Designing a minibinder against a Rhizobium histidine phosphatase family protein

The target is a histidine phosphatase family protein from Rhizobium.

Target sequence: MRKFVLIRHAAPEIRPELSSRHWGLSEEGKLAASALGLRLMRFGLGELVASPEPKALSTANTIGGHLGLPVRVDDRLREHSRSAVGFLSKPNFENGICQIFSHPGEIVFGDESADMVFSRIAGAIADAEASNQGSVGFVTHGTAMTIYLSRVTGMDHPMEFWRSLAMPLAVVLQDRSIVETIK

Starting binder: MIKYYGGIALYKAKVFLEDKEGNRKEVIAYISSEGFVEFEDIDDSEFEDVTLRLFLDENGNFVFVIE

Here is the predicted structure of the unmutated complex.
């Protein structure tokens, strides 16, 4: 089975006048995305597929620029949908995320269940792998990534994995297993 | 300014915290790109069952409004 790479976007620039889904990358985020891109050169990726959210697309364009790769957009790679939810305290937010993992068939936080997110991300990955001869990198988001990885790998503690994610981060998968994590 | 704590990007800023009566106090906030916020020297229990909206006021101040 081919390896593929899931990539969490780099740190966004906070724009309080905009919903967070519209935030682009910070200057620090661009530098970190560049550093990650250089460490991904050895995997021989043929394409990047990115979430349409600006922070993810900018991460993909930064990496793609360094690696000489085409970048295309697939809306199914977007973050778990939490429409119109403002800011929460850290405990309330983390409880909401925990509920998503604990009740994967139900809409318990935001607008999507874990099952809905898994289905769309798995579809995007399957379609990209079917249409590409090389390994593919997918640029997505922390909650979406954790949902996918926890389901595929049978991970015992998705909340701990979610808390441990770096920004940016790459996870290399092969044969339904995480074979490497790159920060 | 953005800082990283354990791989989470946190934006540290002086902000105003506005209660439901419109009273403001200046506080230090740590704003997560994930959608949460923490306030220095304020107990999280004060935000039970609320959401906060962030905006820039006419004077350029970051303001969190309790909803």
């Amino acid at each position: 089975m081919r390896k593929f790479v899931l990539i969490r976007h780099a740190a966004p620039e906070i724009r309080p006048e905009l919903s967070s889904r519209h935030w682009g990358l910070s200057e620090e985020g661009k530098l970190a995305a560049s550093a990650l891109g250089l460490r991904l050169m050895r995997f021989g990726l043929g394409e990047l597929v990115a979430s349409p959210e600006p922070k993810a697309l900018s991460t993909a364009n930064t990496i793609g620029g360094h690696l000489g790769l085409p970048v295309r957009v697939d809306d199914r790679l977007r973050e778990h949908s939490r429409s119109a939810v403002g800011f929460l305290s850290k405990p309330n937010f983390e409880n909401g995320i925990c509920q998503i993992f604990s009740h994967p068939g139900e809409i318990v936080f935001g607008d999507e269940s874990a099952d809905m997110v898994f289905s769309r991300i798995a579809g995007a990955i399957a379609d990209a792998e079917a249409s590409n001869q090389g390994s593919v990198g997918f640029v997505t988001h922390g909650t979406a990534m954790t949902i996918y990885l926890s389901r595929v790998t049978g991970m015992d503690h998705p909340m701990e994995f979610w808390r441990s994610l770096a920004m940016p981060l790459a996870v290399v998968l092969q044969d339904r297993s995480i074979v490497e994590t790159i920060k | 300014m953005i800082k990283y704590y354990g791989g989470i990007a946190l934006y540290k800023a002086k902000v105003f915290l506005e209660d439901k009566e419109g009273n403001r106090k200046e506080v230090i906030a740590y704003i997560s790109s994930e959608g949460f916020v923490e306030f220095e020297d304020i107990d999280d229990s004060e935000f039970e069952d609320v959401t906060l909206r962030l905006f820039l006021d006419e004077n350029g101040n970051f303001v969190f409004v309790i909803e």

Every structure and binding outcome here is a computed prediction, not a measurement.

Problem: Would a binder with arginine in place of Glu38 beat the starting baseline?

Solution: Most likely, yes, and it becomes the baseline. Glu38, on the third strand, lies against the target's Lys90, whereas arginine finds no lasting partner. Binder Ala9 gains contact with the target's Met167, and binder Tyr11 hydrogen-bonds to the target's Pro12 backbone. These shifts may help; the local contacts do not explain the gain.

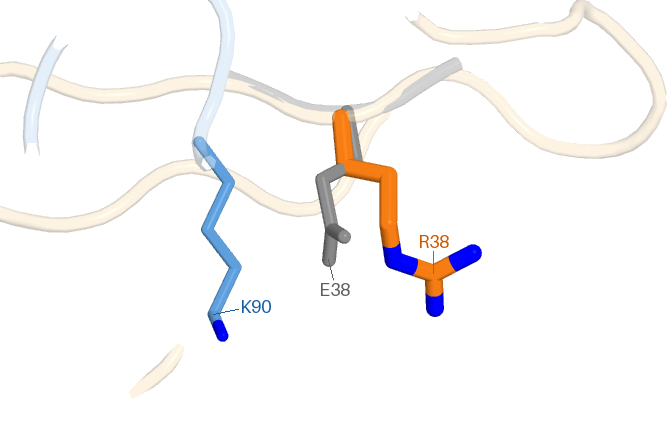
Arginine in place of Glu38 near target Lys90, with the old side chain gray, the new orange and target residues blue. The close-ups each come from a single predicted structure, whose polar contacts are dashed; a bond that most other predictions lack is treated as absent in the text.

Problem: What is expected from a binder with proline in place of Ser33, methionine in place of Phe36 and phenylalanine in place of Leu52?

Solution: Binding is likely impaired, so the baseline stays. Each position keeps its partners, and Phe52 adds the target's Leu88. However, binder Glu34, beside the new loop proline, loses a backbone hydrogen bond to the target's Arg82. No single mutation can be blamed.

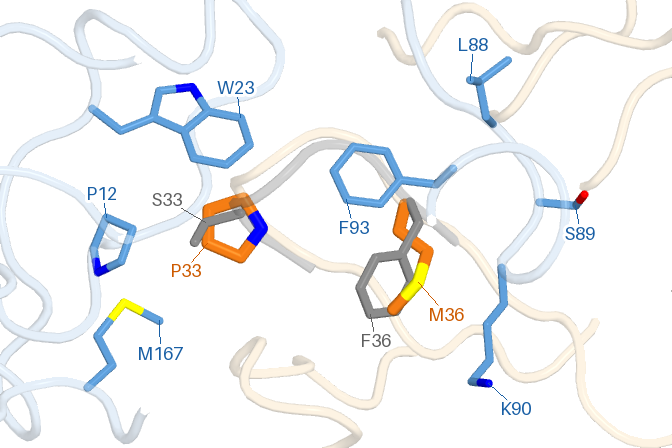
Mutations to Pro33 and Met36, with target Pro12, Trp23, Lys90 and Phe93.

Problem: Might a binder with asparagine in place of Phe36, isoleucine in place of Val37 and isoleucine in place of Phe64 bind more poorly?

Solution: Yes, far poorer binding is expected, and no reliable complex emerges. In the baseline, Phe36 covers the target's Lys90 and Phe93, while Val37 and Phe64 meet its Phe87. Reshaping these strand residues together, with a small polar group at 36, plausibly disrupts a hydrophobic patch.

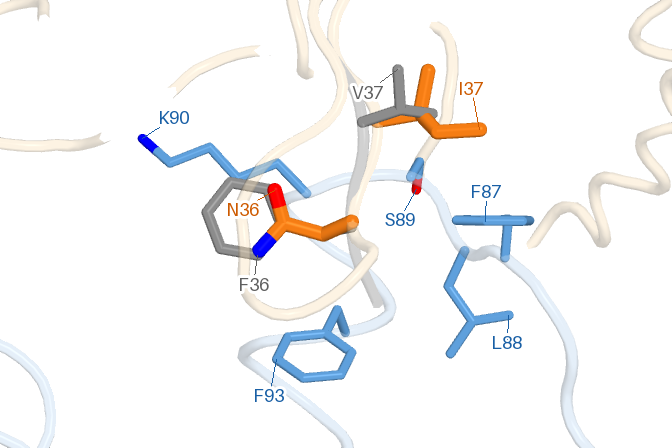
Mutations to Asn36 and Ile37, with target Phe87, Leu88, Lys90 and Phe93.

Problem: Would tyrosine in place of Glu34, histidine in place of Asp44 and histidine in place of Phe47 hurt the binder's grip?

Solution: Yes, severely, in the prediction, which gives no dependable placement. Among these loop residues, Glu34 forms salt bridges with the target's Arg8 and Arg82, Asp44 touches its Pro91, and Phe47 only grazes it. Losing the acid at 34 is a plausible, though unisolated, cause.

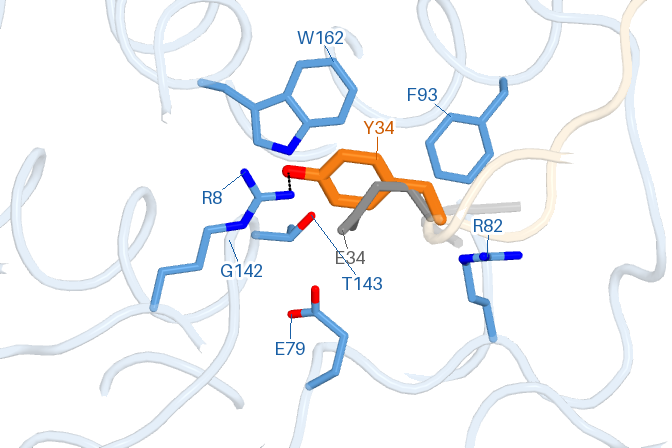
Tyrosine in place of Glu34, with target Arg8, Glu79, Arg82 and Phe93.

Problem: Is binding tighter or looser with glutamine in place of the binder's Phe36 and tyrosine in place of its Phe62?

Solution: Looser, by prediction. Gln36 still meets the target's Lys90 and Phe93, and Tyr62, on the fifth strand, still meets its Pro16. Both mutations add polarity, which may suit these largely nonpolar contacts less well.

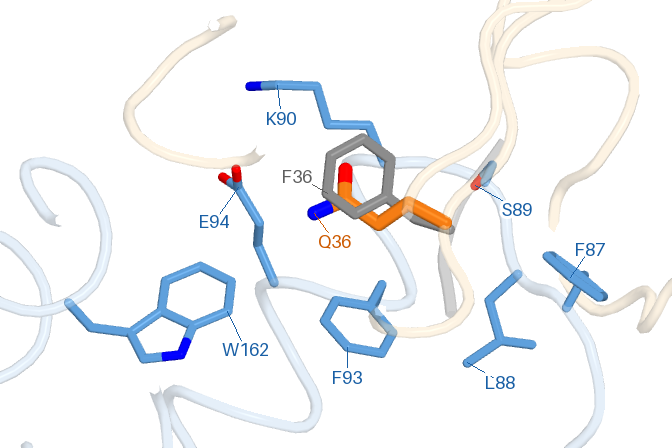
Glutamine in place of Phe36, with target Lys90 and Phe93.

Problem: Is a binder with alanine in place of Ile8 and phenylalanine in place of Leu52 predicted to bind more strongly or more weakly?

Solution: More strongly, and both mutations are carried forward. Loop residue 8 goes from no stable contact to brushing the target's Met167. On the fourth strand, Phe52 keeps leucine's packing and backbone hydrogen bond with the target's Phe87 and also reaches its Leu88. The broader ring may help, although it also appeared in an earlier losing variant.

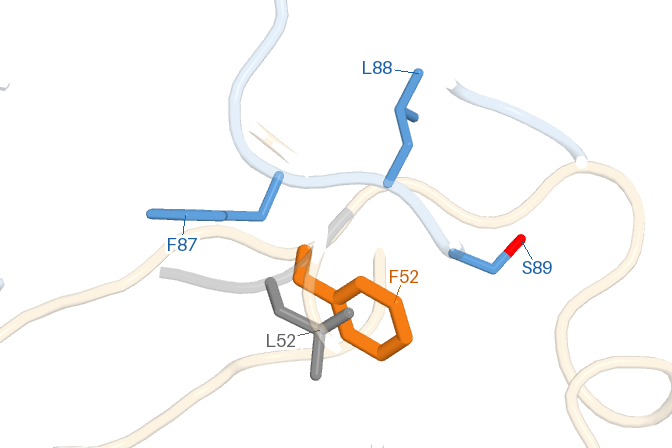
Phenylalanine in place of Leu52, with target Phe87, Leu88 and Ser89.

Problem: Assuming a binder were built with methionine in place of Phe36, glutamate in place of Arg38 and serine in place of Thr51, would it beat the baseline?

Solution: Probably not; it would fall short. Positions 36 and 38 keep their partners, with 38 touching the target's Lys90 before and after. On the fourth strand, Thr51 rests on the target's Leu88, which serine, lacking the methyl group, only skims.

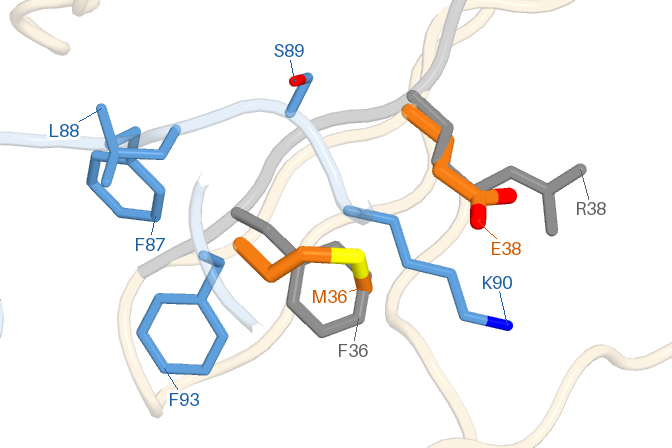
Mutations to Met36 and Glu38, with target Lys90 and Phe93.

Problem: What is expected from just methionine in place of the binder's Phe36 and serine in place of its Thr51?

Solution: Binding is again likely impaired. Met36 retains the target's Lys90 and Phe93, while Ser51 again has little contact with its Leu88. Glu38 is therefore not needed for the decline, but these two mutations remain unseparated.

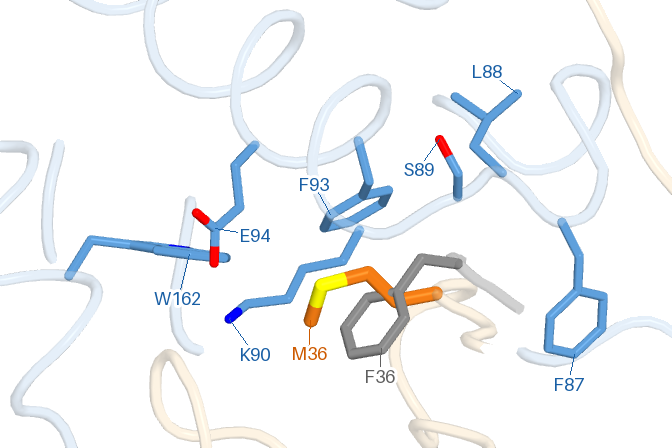
Methionine in place of Phe36, with target Lys90 and Phe93.

Problem: Might a binder with proline in place of Ala9, proline in place of Ser33 and lysine in place of Phe62 bind more poorly?

Solution: No; it should bind better, and it becomes the baseline. Pro9 settles against the target's Met167, which alanine hardly reached. Pro33 keeps the target's Pro12 and trades its Ile14 for Met167. Lys62 holds the target's Pro16 but loses its Glu17. The prolines may stiffen their loops while adding nonpolar surface, though credit belongs to the set.

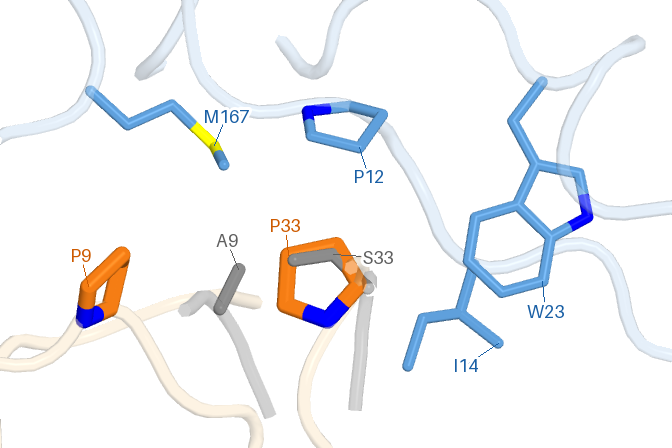
Mutations to Pro9 and Pro33, with target Pro12, Ile14, Trp23 and Met167.

Problem: Would isoleucine in place of Phe52 hurt the binder's grip?

Solution: Yes, a large loss is predicted. Ile52 keeps the packing and backbone bond with the target's Phe87 but misses its Leu88, and binder Thr51 loses the target's Gly86. This lone mutation shows the value of the ring. Since leucine served earlier, isoleucine's branching near the backbone may also fit poorly.

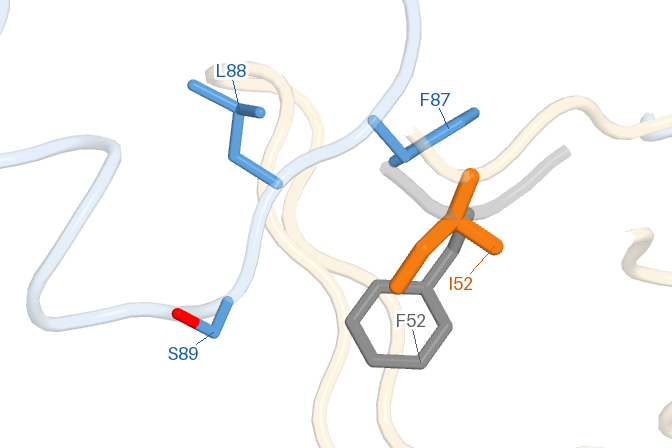
Isoleucine in place of Phe52, with target Phe87, Leu88 and Ser89.

Problem: Does the binder hold tighter or looser with phenylalanine in place of Tyr11, leucine in place of Phe36 and tyrosine in place of Lys62?

Solution: Much looser, the model suggests. Phe11, on the first strand, still touches the target's Ile14 but lacks the hydroxyl that bonded to its Pro12 backbone. Leu36 and Tyr62 keep the same partners. These contacts do not readily explain so large a drop.

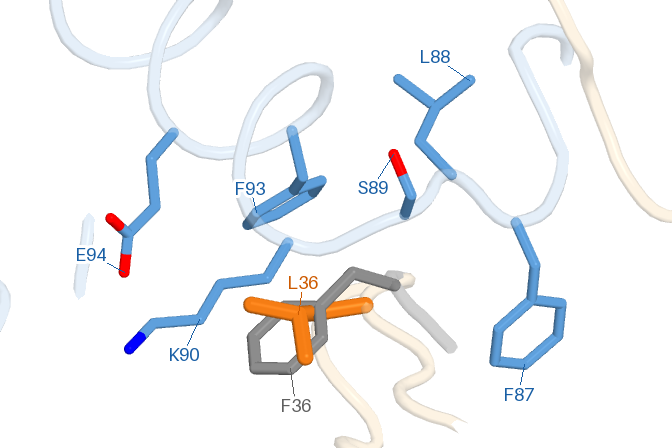
Leucine in place of Phe36, with target Lys90 and Phe93.

Problem: Which word fits a binder with histidine in place of Tyr4, arginine in place of Leu56 and methionine in place of Phe64: stronger or weaker?

Solution: Weaker binding is predicted. His4 loses the loop's hydrogen bond to the target's Met167 backbone, Arg56 on the fourth strand leaves the target's Pro16, and Met64 scarcely reaches its Phe87. New contacts from binder Tyr5 apparently cannot compensate.

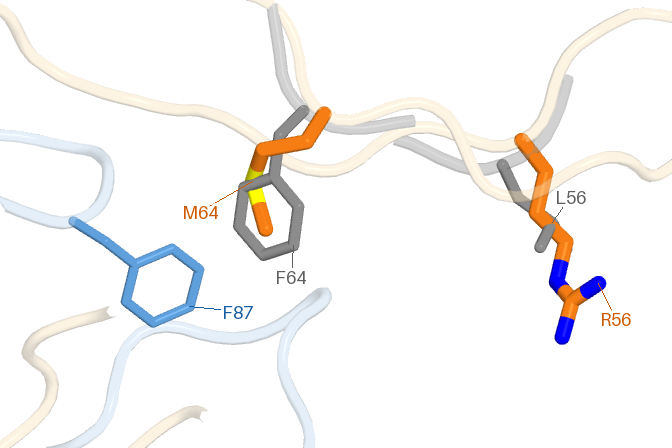
Mutations to Arg56 and Met64 near target Phe87, with the old binder laid onto the new pose.

Problem: Would a binder with only glutamate in place of Arg38 beat the baseline?

Solution: Probably not; they would be even, so arginine stays. Glutamate restores contact with the target's Lys90, while binder Pro33 loses the target's Met167. Arginine's early advantage seems to depend on the surrounding design.

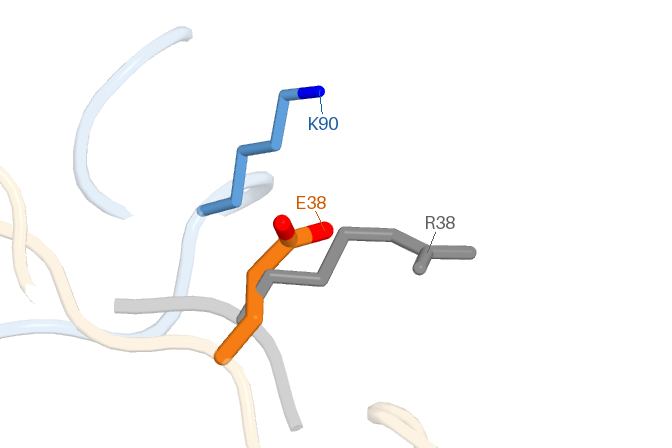
Glutamate in place of Arg38, with target Lys90.

Problem: What is expected from a binder with methionine in place of Ile31, phenylalanine in place of Leu54 and methionine in place of Leu56?

Solution: Binding is likely much impaired. Met31, on the second strand, keeps the target's Phe87 but loses its Ile14, and Met56 loses its Pro16. Phe54, on the fourth strand, still touches the target's Pro16 and Phe87, but its bulk may displace neighbouring side chains.

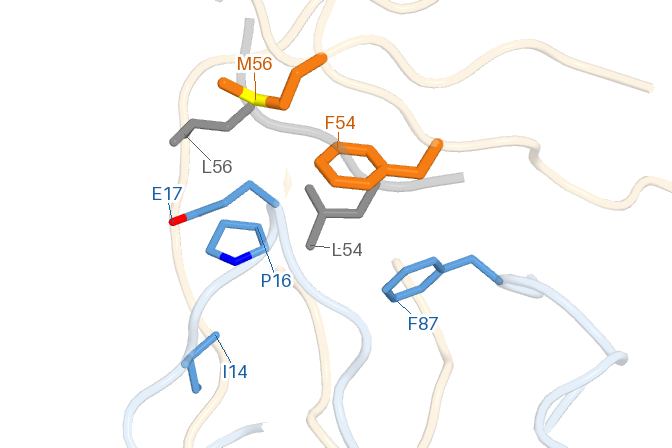
Mutations to Phe54 and Met56, with target Ile14, Pro16 and Phe87.

Problem: Might a binder with glutamate in place of Tyr11, aspartate in place of Glu34 and alanine in place of Leu54 bind more poorly?

Solution: No; binding should be similar, and the baseline stays. The shorter Asp34 keeps the salt bridge to the target's Arg8 and loses the one to Arg82, but also avoids the like charge of its Glu79. Glu11 gives up the bond to the target's Pro12, and Ala54 loses its Phe87, so neither contact appears essential.

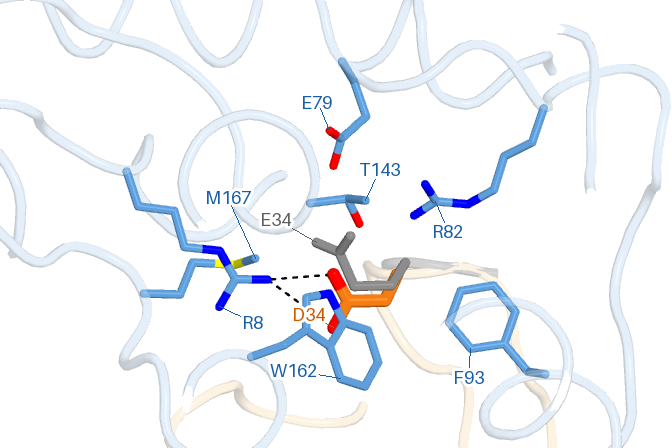
Aspartate in place of Glu34, with target Arg8, Glu79 and Arg82.

Problem: Would methionine in place of Phe36, glutamate in place of Arg38 and aspartate in place of Asn59 hurt the binder's grip?

Solution: No, the predicted grip improves, making this the baseline. Met36 keeps the target's Lys90 and Phe93, Glu38 regains its Lys90, and loop position 59 stays free of lasting contact. Binder Tyr5 now lies against the target's Lys90, Phe93 and Trp162, perhaps helped by methionine's flexibility. Met36 previously appeared only in losing variants, so companion mutations or the altered baseline probably matter.

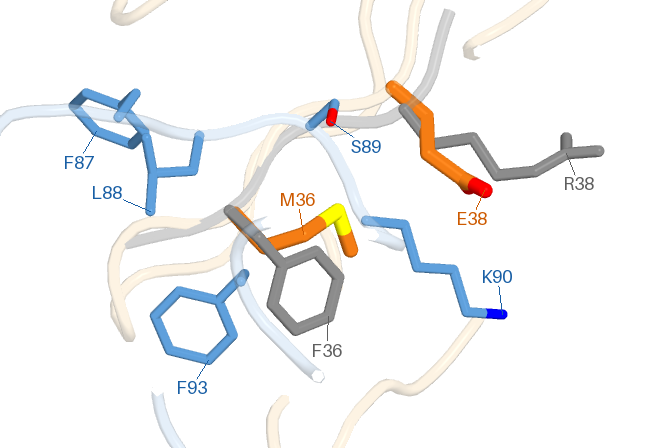
Mutations to Met36 and Glu38, with target Lys90 and Phe93.

Problem: Is binding tighter or looser with methionine in place of the binder's Leu56?

Solution: Neither, really, by prediction, so leucine stays. Both nonpolar side chains rest on the target's Pro16. This suggests that the earlier large loss involving Met56 owed more to the mutations at 31 and 54.

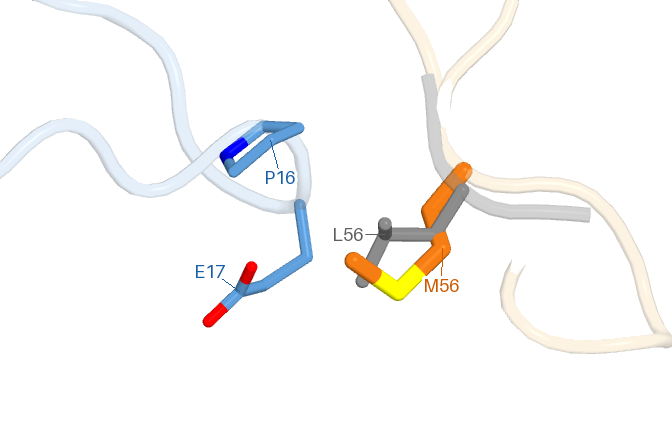
Methionine in place of Leu56, with target Pro16 and Glu17.

The best design is the variant that introduced Met36, Glu38 and Asp59 together, and it also carries Ala8, Pro9, Pro33, Phe52 and Lys62. It is predicted to bind far better than the start, with a confidently modelled interface.

Final binder: MIKYYGGAPLYKAKVFLEDKEGNRKEVIAYISPEGMVEFEDIDDSEFEDVTFRLFLDEDGNKVFVIE

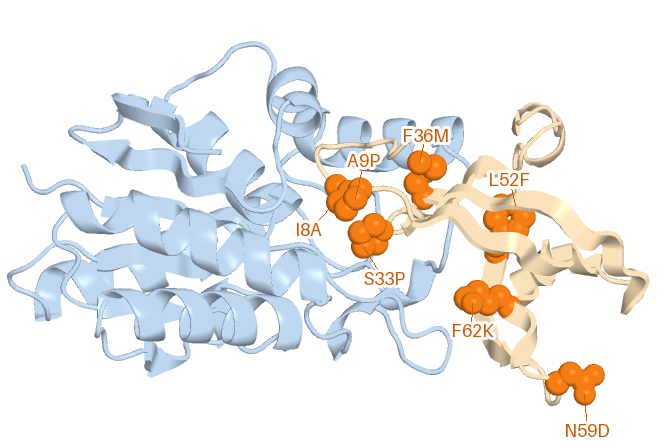
The final complex, with the target pale blue, the binder pale orange and side chains that differ from the start as orange spheres.

The predictions favor a hydrophobic surface around the target's Phe87 and Leu88, supplied by binder Ile31, Val37, Thr51, Phe52 and Phe64, with backbone hydrogen bonds from Gly35, Val37 and Phe52. Phenylalanine at 52 has the most direct support. They also favor an acid at binder position 34 facing the target's Arg8, methionine or phenylalanine at 36 against its Lys90 and Phe93, prolines at 9 and 33 near its Met167 and Pro12, and leucine or methionine at 56 against its Pro16. Binder position 38 accepts either charge.

The clearest thing to avoid is isoleucine at binder position 52. Polar residues at 36, tyrosine at 34 or 62, serine at 51, phenylalanine at 54, arginine at 56 and replacements of Phe64 also accompany predicted losses, though only in combination with other mutations.